# Fitting an antibody to a charged face of a response regulator

How does an antibody grip a surface where charged and oily side chains lie side by side? Burying a charge strips away its water and usually calls for a polar partner, while nonpolar groups need a close fit. This site, on a response regulator transcription factor from Bacilli, poses both problems. All structures and binding effects here are computational predictions, not experimental measurements.

Target sequence: MALIKKQVHILIVEDDNDISGLLCNMMKKSGYVPQPAFSGTEAILYVEKKKWDMVLLDLMLPGMNGEEVLRKIREHHLVPVLIISAKGEQQTKINGLRAGADDFITKPFDIEEVMARIDAHLRRSSTMKRIEEKNQLTYRGITVDT

Starting antibody Fv: VH: QVQLQESGPGLVKPSETLSLTCTVSGFSPGFQEWHWVRQAPGKGLEWLGVINDPGRAGYNTPFTSRLTISVDTSKNQFSLKLSSVTAADTAVYYCARLGPMSTYHWGQGTLVTVSS VL: EIVLTQSPDFQSVTPKEKVTITCRASQSVSYELHWYQQKPDQSPKLLIKHANRLESGIPSRFSGSGSGTDFTLTINSLEAEDAATYYCQQDYEFPLTFGQGTKLEIK

Structure prediction before any mutation:
């Protein structure tokens, strides 16, 4: 049985209060700790302030370009970033890929599918971290393979 | 567009080490995983292992004692070494990348024959 | 490890007919199920990712559905070029595993 051992903190960058509120409620219902940011500038301040387990990022932000926010995150962070996009925004998805996004979630939301994608990226990141820890112990001279 | 190309010797003697390199181009920054998969002639696909950019590697259980995967980010290459090979290791070896937008890209594959 | 079982193993199909291939996982893989096409002497080609997302450049006659343990690949109007072996693959957890394959031939 795997219980919640560490709280999962998710930064949600979305300027629309209704969409942000929906996403935050979805995170809370799943046992995650959401933090809204309503602008690119606010998002960057949060990213610099603490470590996040995931970022949900709408690239269509007023003012500072969401792609610029993503690029700033990627200067120093490998945190999973999922783009929030509207159906049919192919160029936005391509731009996000080139700037380093890990996946996208599409408006309007299918709640079950969105949560499944979030959970998949959180699980994958945790699994790869466990593998790194095992390899480091092995490399440190306890075993001959790595 | 991401391109992957496997390279290495096509013939390896039993008990020796199979060594392959995958050269990658056209990929975007971000989290990514580099996988090795093989397919014995007329058989299905078998996952061998993975490595990510920080160098975290994971191996399928049957291969943990003889498989090493490594990455050289300065050359955009990742490599496979499989020691103590037998005829059962004869297969087409594929490299594959899982990158942004959860898209898998595969190389063309290279046949490695283990024979005396 | 998660075992993926495809059905059928082999199917001979008339052009223009609808083809359905199923993949059953031994435990839930959520939406982390992908479909590949492999023609002789070629690498696997991604068709569908995350159960139901069509990969760029893949004809719209291909579609995927399902979640959890039961997944379906559908070819709505089979073309001669679709003769190939099809694989499902999960990346819900390591080790990554593939179905045993479904070979489609044209009658």
């Amino acid at each position: 049985m795997a219980l919640i051992k560490k709280q999962v903190h998710i930064l949600i960058v979305e300027d629309d209060n209704d969409i942000s509120g929906l996403l935050c409620n979805m995170m809370k219902k799943s046992g995650y700790v959401p933090q809204p940011a309503f602008s690119g500038t606010e998002a960057i301040l949060y990213v610099e302030k603490k470590k996040w387990d995931m970022v949900l990022l709408d690239l269509m932000l007023p003012g500072m370009n969401g792609e610029e926010v993503l690029r700033k995150i990627r200067e120093h962070h490998l945190v999973p970033v999922l783009i929030i996009s509207a159906k049919g925004e192919q160029q936005t998805k391509i731009n996000g890929l080139r700037a380093g996004a890990d996946d996208f979630i599409t408006k309007p939301f299918d709640i079950e599918e969105v949560m499944a994608r979030i959970d998949a990226h959180l699980r994958r990141s945790s699994t790869m971290k466990r593998i790194e820890e095992k390899n480091q112990l092995t490399y440190r001279g306890i075993t001959v393979d790595t | 567009q991401v391109q992957l190309q496997e390279s290495g010797p096509g013939l390896v003697k039993p008990s020796e080490t199979l060594s392959l390199t995958c050269t990658v181009s056209g990929f975007s920054p971000g989290f990514q995983e580099w996988h090795w998969v093989r397919q014995a002639p007329g058989k299905g696909l078998e996952w061998l292992g993975v490595i990510n950019d920080p160098g975290r590697a994971g191996y399928n259980t049957p291969f943990t004692s003889r498989l090493t995967i490594s990455v050289d980010t300065s050359k955009n290459q990742f490599s496979l070494k499989l020691s103590s090979v037998t005829a059962a290791d004869t297969a087409v070896y594929y490299c594959a990348r899982l990158g942004p937008m959860s898209t898998y890209h595969w190389g063309q594959g290279t046949l490695v024959t283990v024979s005396s | 490890e998660i075992v993926l079982t495809q059905s059928p193993d082999f199917q001979s199909v008339t052009p223009k007919e609808k083809v359905t291939i199923t993949c059953r996982a031994s435990q839930s893989v959520s939406y982390e199920l992908h479909w590949y096409q492999q023609k002789p002497d070629q690498s696997p080609k991604l068709l569908i990712k995350h159960a139901n997302r069509l990969e760029s450049g893949i004809p719209s006659r291909f579609s995927g559905s399902g979640s959890g343990t039961d997944f379906t690949l559908t070819i709505n109007s089979l073309e001669a070029e679709d003769a190939a072996t099809y694989y499902c693959q999960q990346d819900y957890e390591f080790p990554l595993t593939f179905g045993q394959g479904t070979k489609l031939e044209i009658k």

H: and L: mark the binder's heavy and light chains, and unprefixed residues belong to the target. Numbering is sequential along each chain, not by an antibody scheme. Each round alters the running best, initially the starting design.

## CDR-H2 and CDR-L3

Q: What's the binding verdict on H:R56->N + L:D91->S?

A: Unfavorable: much weaker predicted binding. In the running best, H:R56 lies against M128 and forms a salt bridge with E132, while L:D91 holds R124 through a salt bridge and a backbone hydrogen bond. Neutral replacements cannot keep either charge pair, and the variant has no reliable pose. This round cannot separate the changes, and neither is kept.

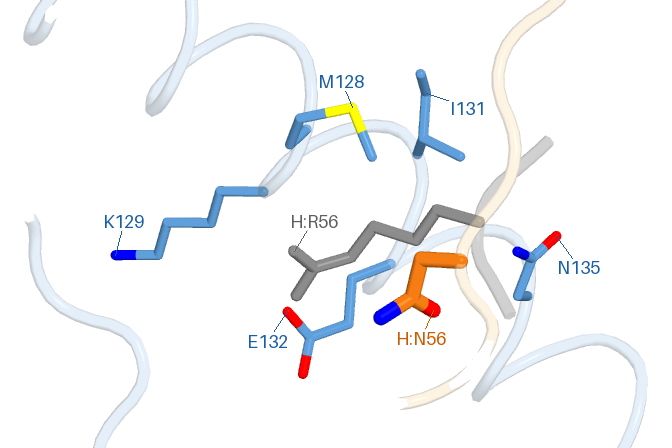
H:R56->N near M128, E132 and N135, with the old side chain gray, the new one orange and target residues blue. Throughout, dashed lines are the polar contacts of just the one model drawn; the discussion ignores those that don't recur across predictions.

Q: Is H:R56->F expected to keep, gain or lose binding?

A: Likely to lose a great deal, so it is dropped. The variant cannot be placed with confidence. A rigid, wholly nonpolar ring plausibly makes a poor neighbor for acidic E132, which arginine pairs with.

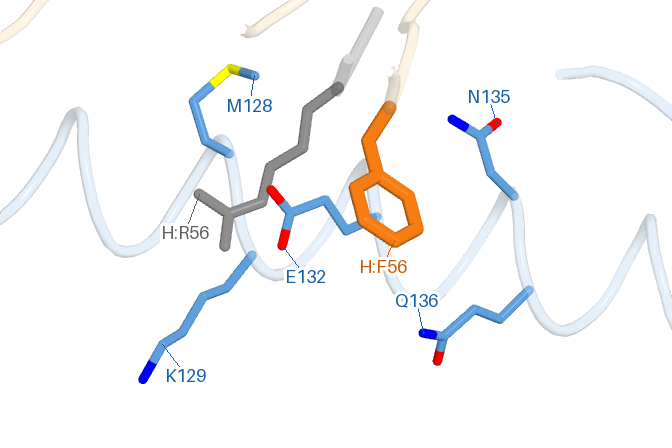
H:R56->F beside target M128, K129, E132 and N135.

Q: Would H:R56->N alone make the binder better?

A: Probably not; it looks unchanged, and the running best stays. Asparagine gives up the salt bridge and the M128 contact but still rests against E132, so a positive charge appears dispensable here. By inference, the first round's loss comes from L:D91->S, alone or in combination.

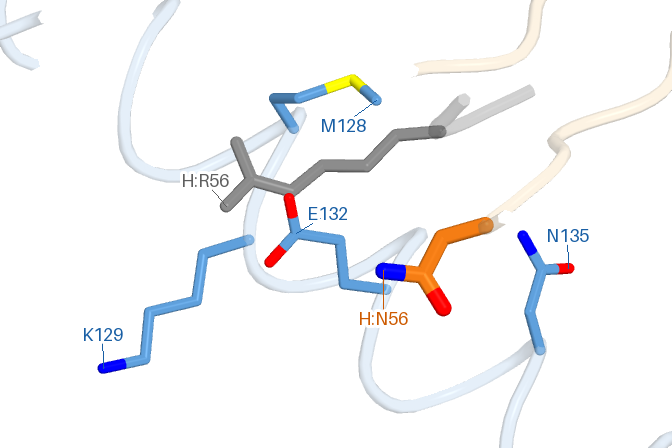
H:R56->N beside target M128, K129, E132 and N135.

## Across the heavy-chain loops

Q: Will H:G30->L + H:P100->W let the binder engage the target more strongly?

A: No, less strongly in the prediction, and the pair is set aside. H:G30 only grazes R74 and G100, and H:P100 brushes L97, A101 and D102. Larger residues may crowd this target loop or reshape the binder's own loops, but no dependable pose shows which change matters.

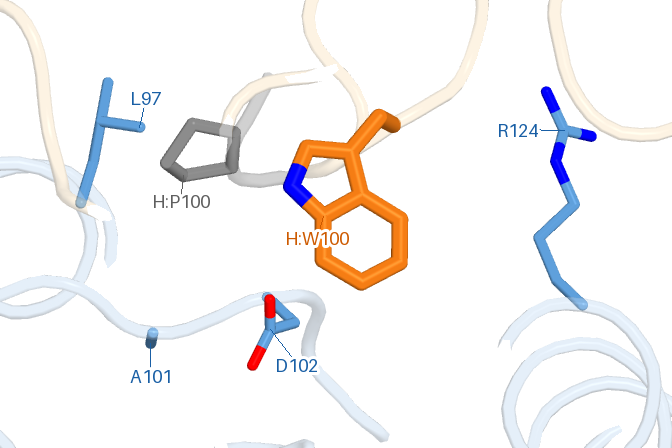
H:P100->W, overlaid on the earlier design's pose, near target L97, A101, D102 and R124.

Q: Verdict on H:F31->W?

A: Predicted to be detrimental, so it is not kept. H:F31 makes only glancing contact with D102 and M128. Tryptophan's double ring may be too large for the space, although the variant's placement is too uncertain to tell.

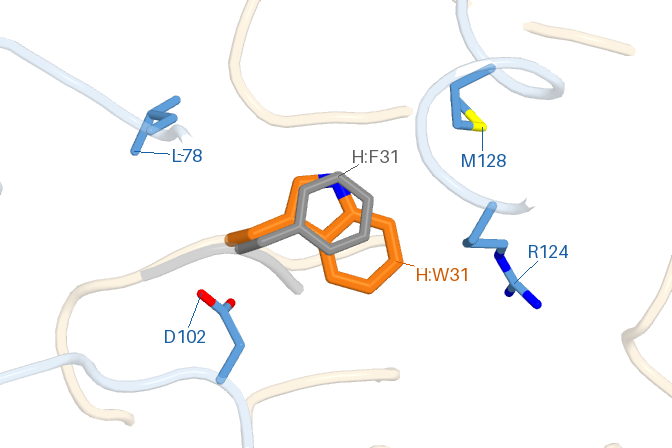
H:F31->W among target L78, D102, R124 and M128.

Q: What's the binding verdict on H:A57->P?

A: Unfavorable: far weaker computed binding, so alanine stays. The backbone of H:A57 hydrogen-bonds to N135. Proline lacks an amide hydrogen and restricts backbone angles, either of which could disrupt that bond. No clear bound arrangement emerges.

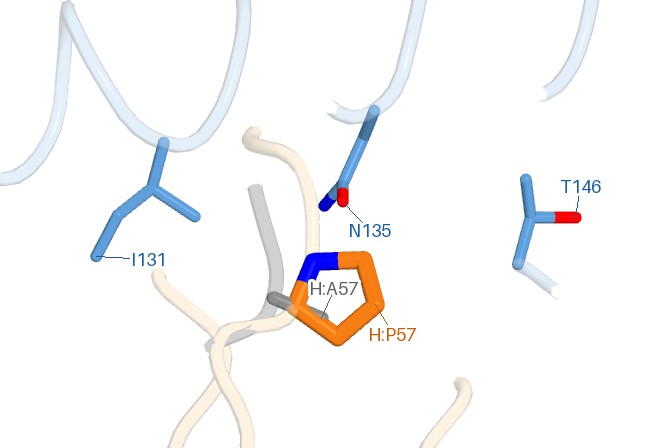
H:A57->P, overlaid on the earlier design's pose, near target I131, N135 and T146.

Q: Is H:V50->I + H:S102->V expected to keep, gain or lose binding?

A: Likely to lose heavily, and both are discarded. H:V50 already sits against M128, and H:S102 skims polar D103 and H121. Extra bulk at the former or a lost hydroxyl at the latter could hurt, but the variant lacks a trustworthy pose to distinguish them.

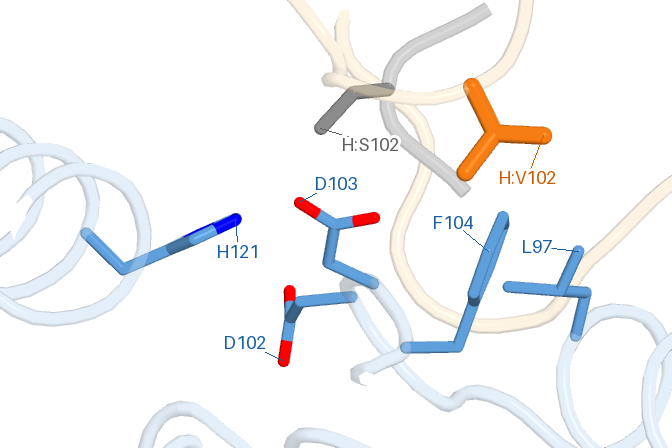
H:S102->V near target D102, D103, F104 and H121.

Q: Would H:G58->F + L:N52->Y make the binder better?

A: Probably not; it looks far worse, and the running best stands. H:G58 scarcely reaches I131, and L:N52 has no consistent target contact. The new rings find no well-defined placement on the target. Replacing glycine might distort CDR-H2, but the contacts do not explain the loss.

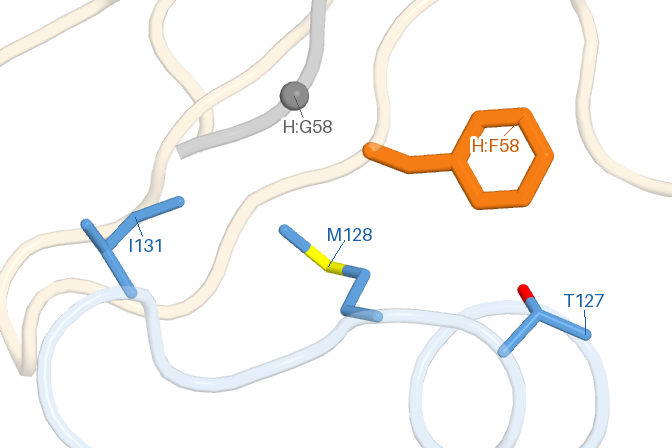
H:G58->F near target T127, M128 and I131.

## Around target R124

Q: Will H:L98->P let the binder engage the target more strongly?

A: No, much less strongly as modelled, so it is dropped. H:L98, at the base of CDR-H3, lightly touches R124. The variant has no settled pose, perhaps because proline bends the loop that presents H:M101 to L97 and F104.

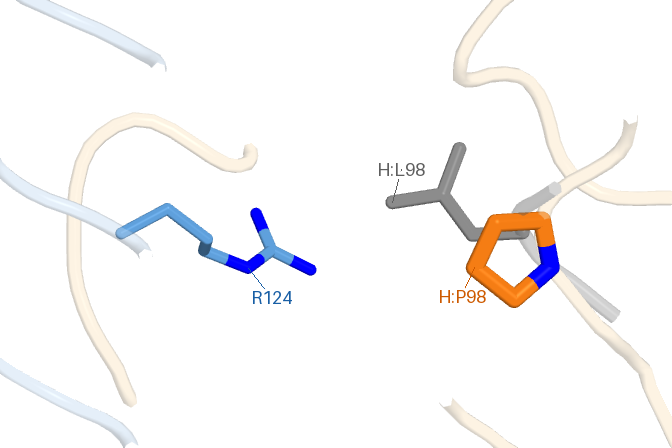
H:L98->P, overlaid on the earlier design's pose, beside target R124.

Q: Verdict on H:E33->S + L:F94->R?

A: Strongly detrimental by prediction, and neither is kept. H:E33 forms a salt bridge with R124, while L:F94 nestles among R124, T127, M128 and I131. Removing an acid and adding a positive charge could both disfavor R124, though the variant's contacts cannot be assigned.

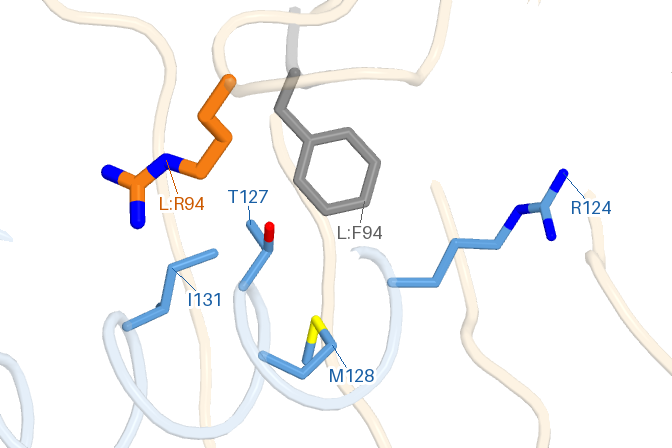
L:F94->R, from the paired change, among target R124, T127, M128 and I131.

Q: What's the binding verdict on L:F94->R alone?

A: Unfavorable: far weaker predicted binding, so phenylalanine stays. Even with H:E33 intact, no reliable pose appears. Arginine probably suits the nonpolar M128 and I131 poorly and repels R124. This change suffices for a large loss, leaving the cost of H:E33->S unknown.

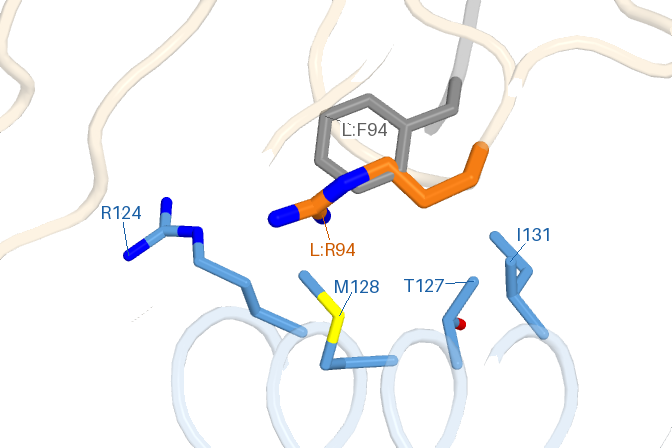
L:F94->R among target R124, T127, M128 and I131.

Q: Is H:L98->Y expected to keep, gain or lose binding?

A: Likely to gain, and this variant becomes the running best. Where leucine hardly reaches R124, tyrosine packs against it, plausibly because an aromatic face suits arginine's flat, charged tip. Elsewhere, H:F31 gains contact with S125 and L:Y31 with E112, while L:D91 loses its backbone hydrogen bond to R124.

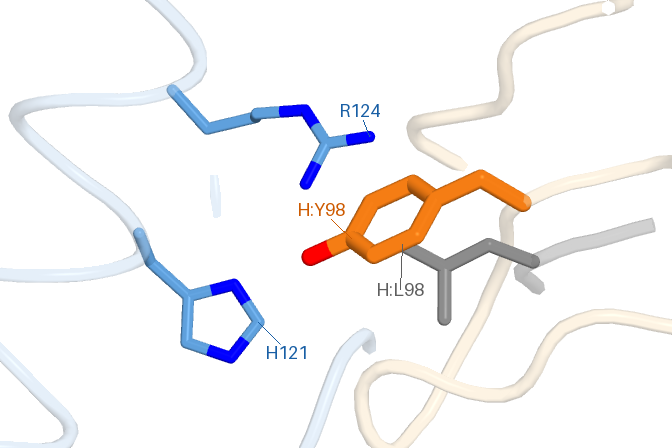
H:L98->Y beside target H121 and R124.

## CDR-H1, CDR-H2 and CDR-L3

Q: Would H:F31->Y + H:R56->H make the binder better?

A: Probably, yes, by a wide margin, and both join H:Y98 in the running best. Beforehand, H:F31 makes a backbone hydrogen bond to D102 and lies against R124, S125 and M128; tyrosine only brushes L78, D102 and M128. H:H56 keeps contact with E132 without the salt bridge.

These local contacts do not explain the gain, which may reflect a shift across the interface. H:P29 now meets A99, and R117 gains a salt bridge from L:E32 and a hydrogen bond from L:H50. Like-charged L:R53 stops pressing on R117, while packing also lapses between H:P100 and D102 and between L:D91 and R124. Neither change can be credited alone.

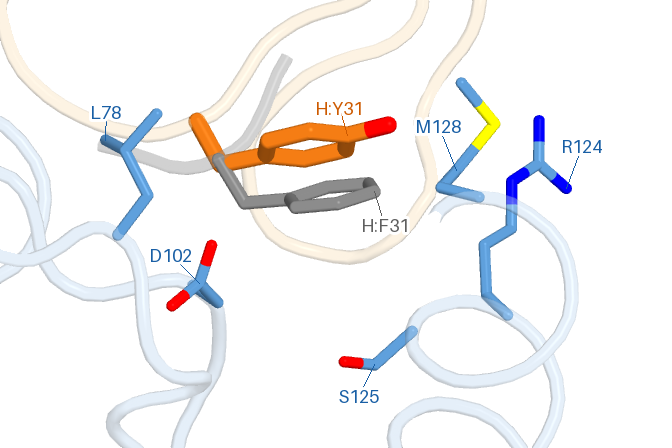
H:F31->Y among target L78, D102, R124, S125 and M128.

Q: Will H:Y98->L + L:Y92->L let the binder engage the target more strongly?

A: No, far less strongly in the prediction, so both tyrosines stay. H:Y98 rests on R124, and L:Y92 lies along R123 with a backbone hydrogen bond to it. The variant cannot be positioned reliably. Losing rings beside arginines is a plausible cause, though the share due to L:Y92->L is unknown.

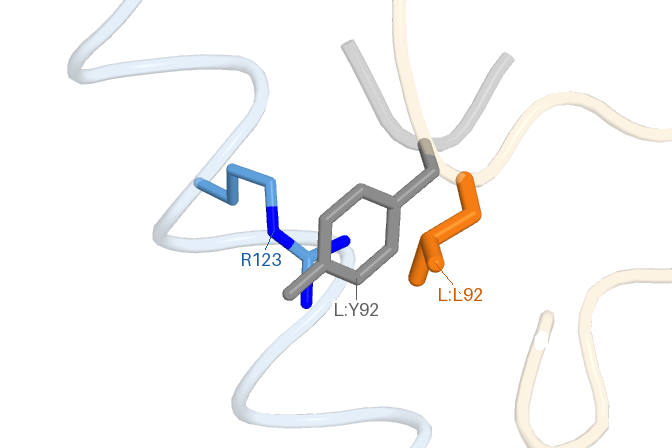
L:Y92->L beside target R123.

Q: Verdict on H:P29->Y + L:D91->Q?

A: Predicted to be highly detrimental, so the running best holds. H:P29 fits against R98, A99 and G100, and L:D91 pairs with R124. Tyrosine may disturb that fit, and glutamine cannot keep the salt bridge. With no credible pose, either or both could be responsible.

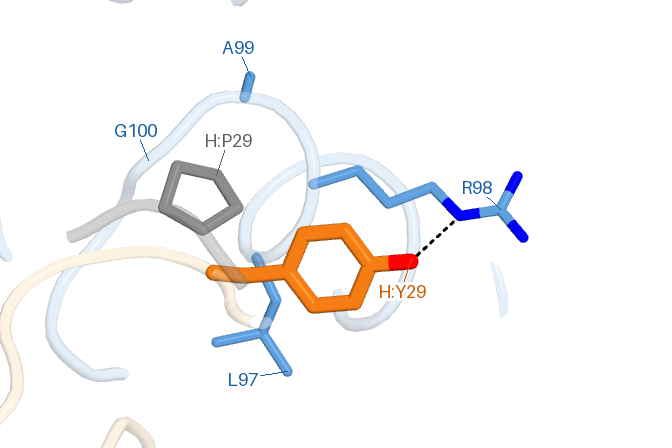
H:P29->Y near target L97, R98, A99 and G100.

## The whole interface

The overall best design carries H:F31->Y + H:R56->H + H:L98->Y. It is predicted to bind far better than the start, with a confidently modelled interface.

Final sequence: VH: QVQLQESGPGLVKPSETLSLTCTVSGFSPGYQEWHWVRQAPGKGLEWLGVINDPGHAGYNTPFTSRLTISVDTSKNQFSLKLSSVTAADTAVYYCARYGPMSTYHWGQGTLVTVSS VL: EIVLTQSPDFQSVTPKEKVTITCRASQSVSYELHWYQQKPDQSPKLLIKHANRLESGIPSRFSGSGSGTDFTLTINSLEAEDAATYYCQQDYEFPLTFGQGTKLEIK

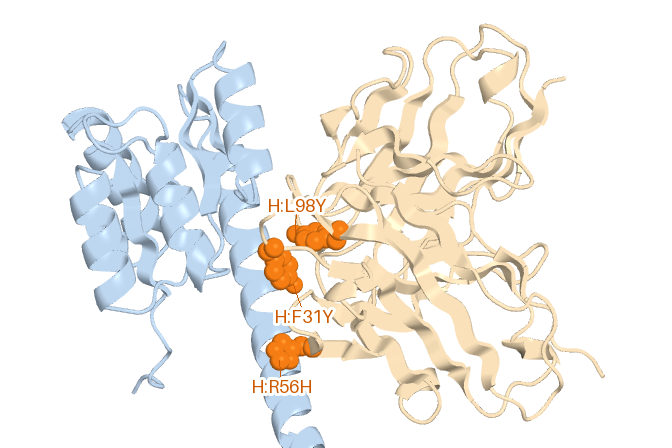
The final complex, with the target pale blue, the binder pale orange and side chains that differ from the start as orange spheres.

The predictions favor surrounding the target's arginines with acids and aromatic rings. R124 is central, taking salt bridges from H:E33 and L:D91, packing from H:Y98 and L:F94, and a hydrogen bond from H:Y104. L:Y92 covers R123, while L:E32 and L:H50 meet R117. Nonpolar patches take nonpolar partners: L:F94 at M128 and I131, and H:M101 at L97 and F104.

Beside E132, H:56 appears to need polarity but not a positive charge, and histidine there is favored together with tyrosine at H:31. The predictions argue against phenylalanine at H:56, tryptophan at H:31, arginine at L:94, and proline at H:57 or H:98. Neutralizing L:D91 and enlarging small heavy-chain loop residues also look risky, though that evidence comes only from paired changes.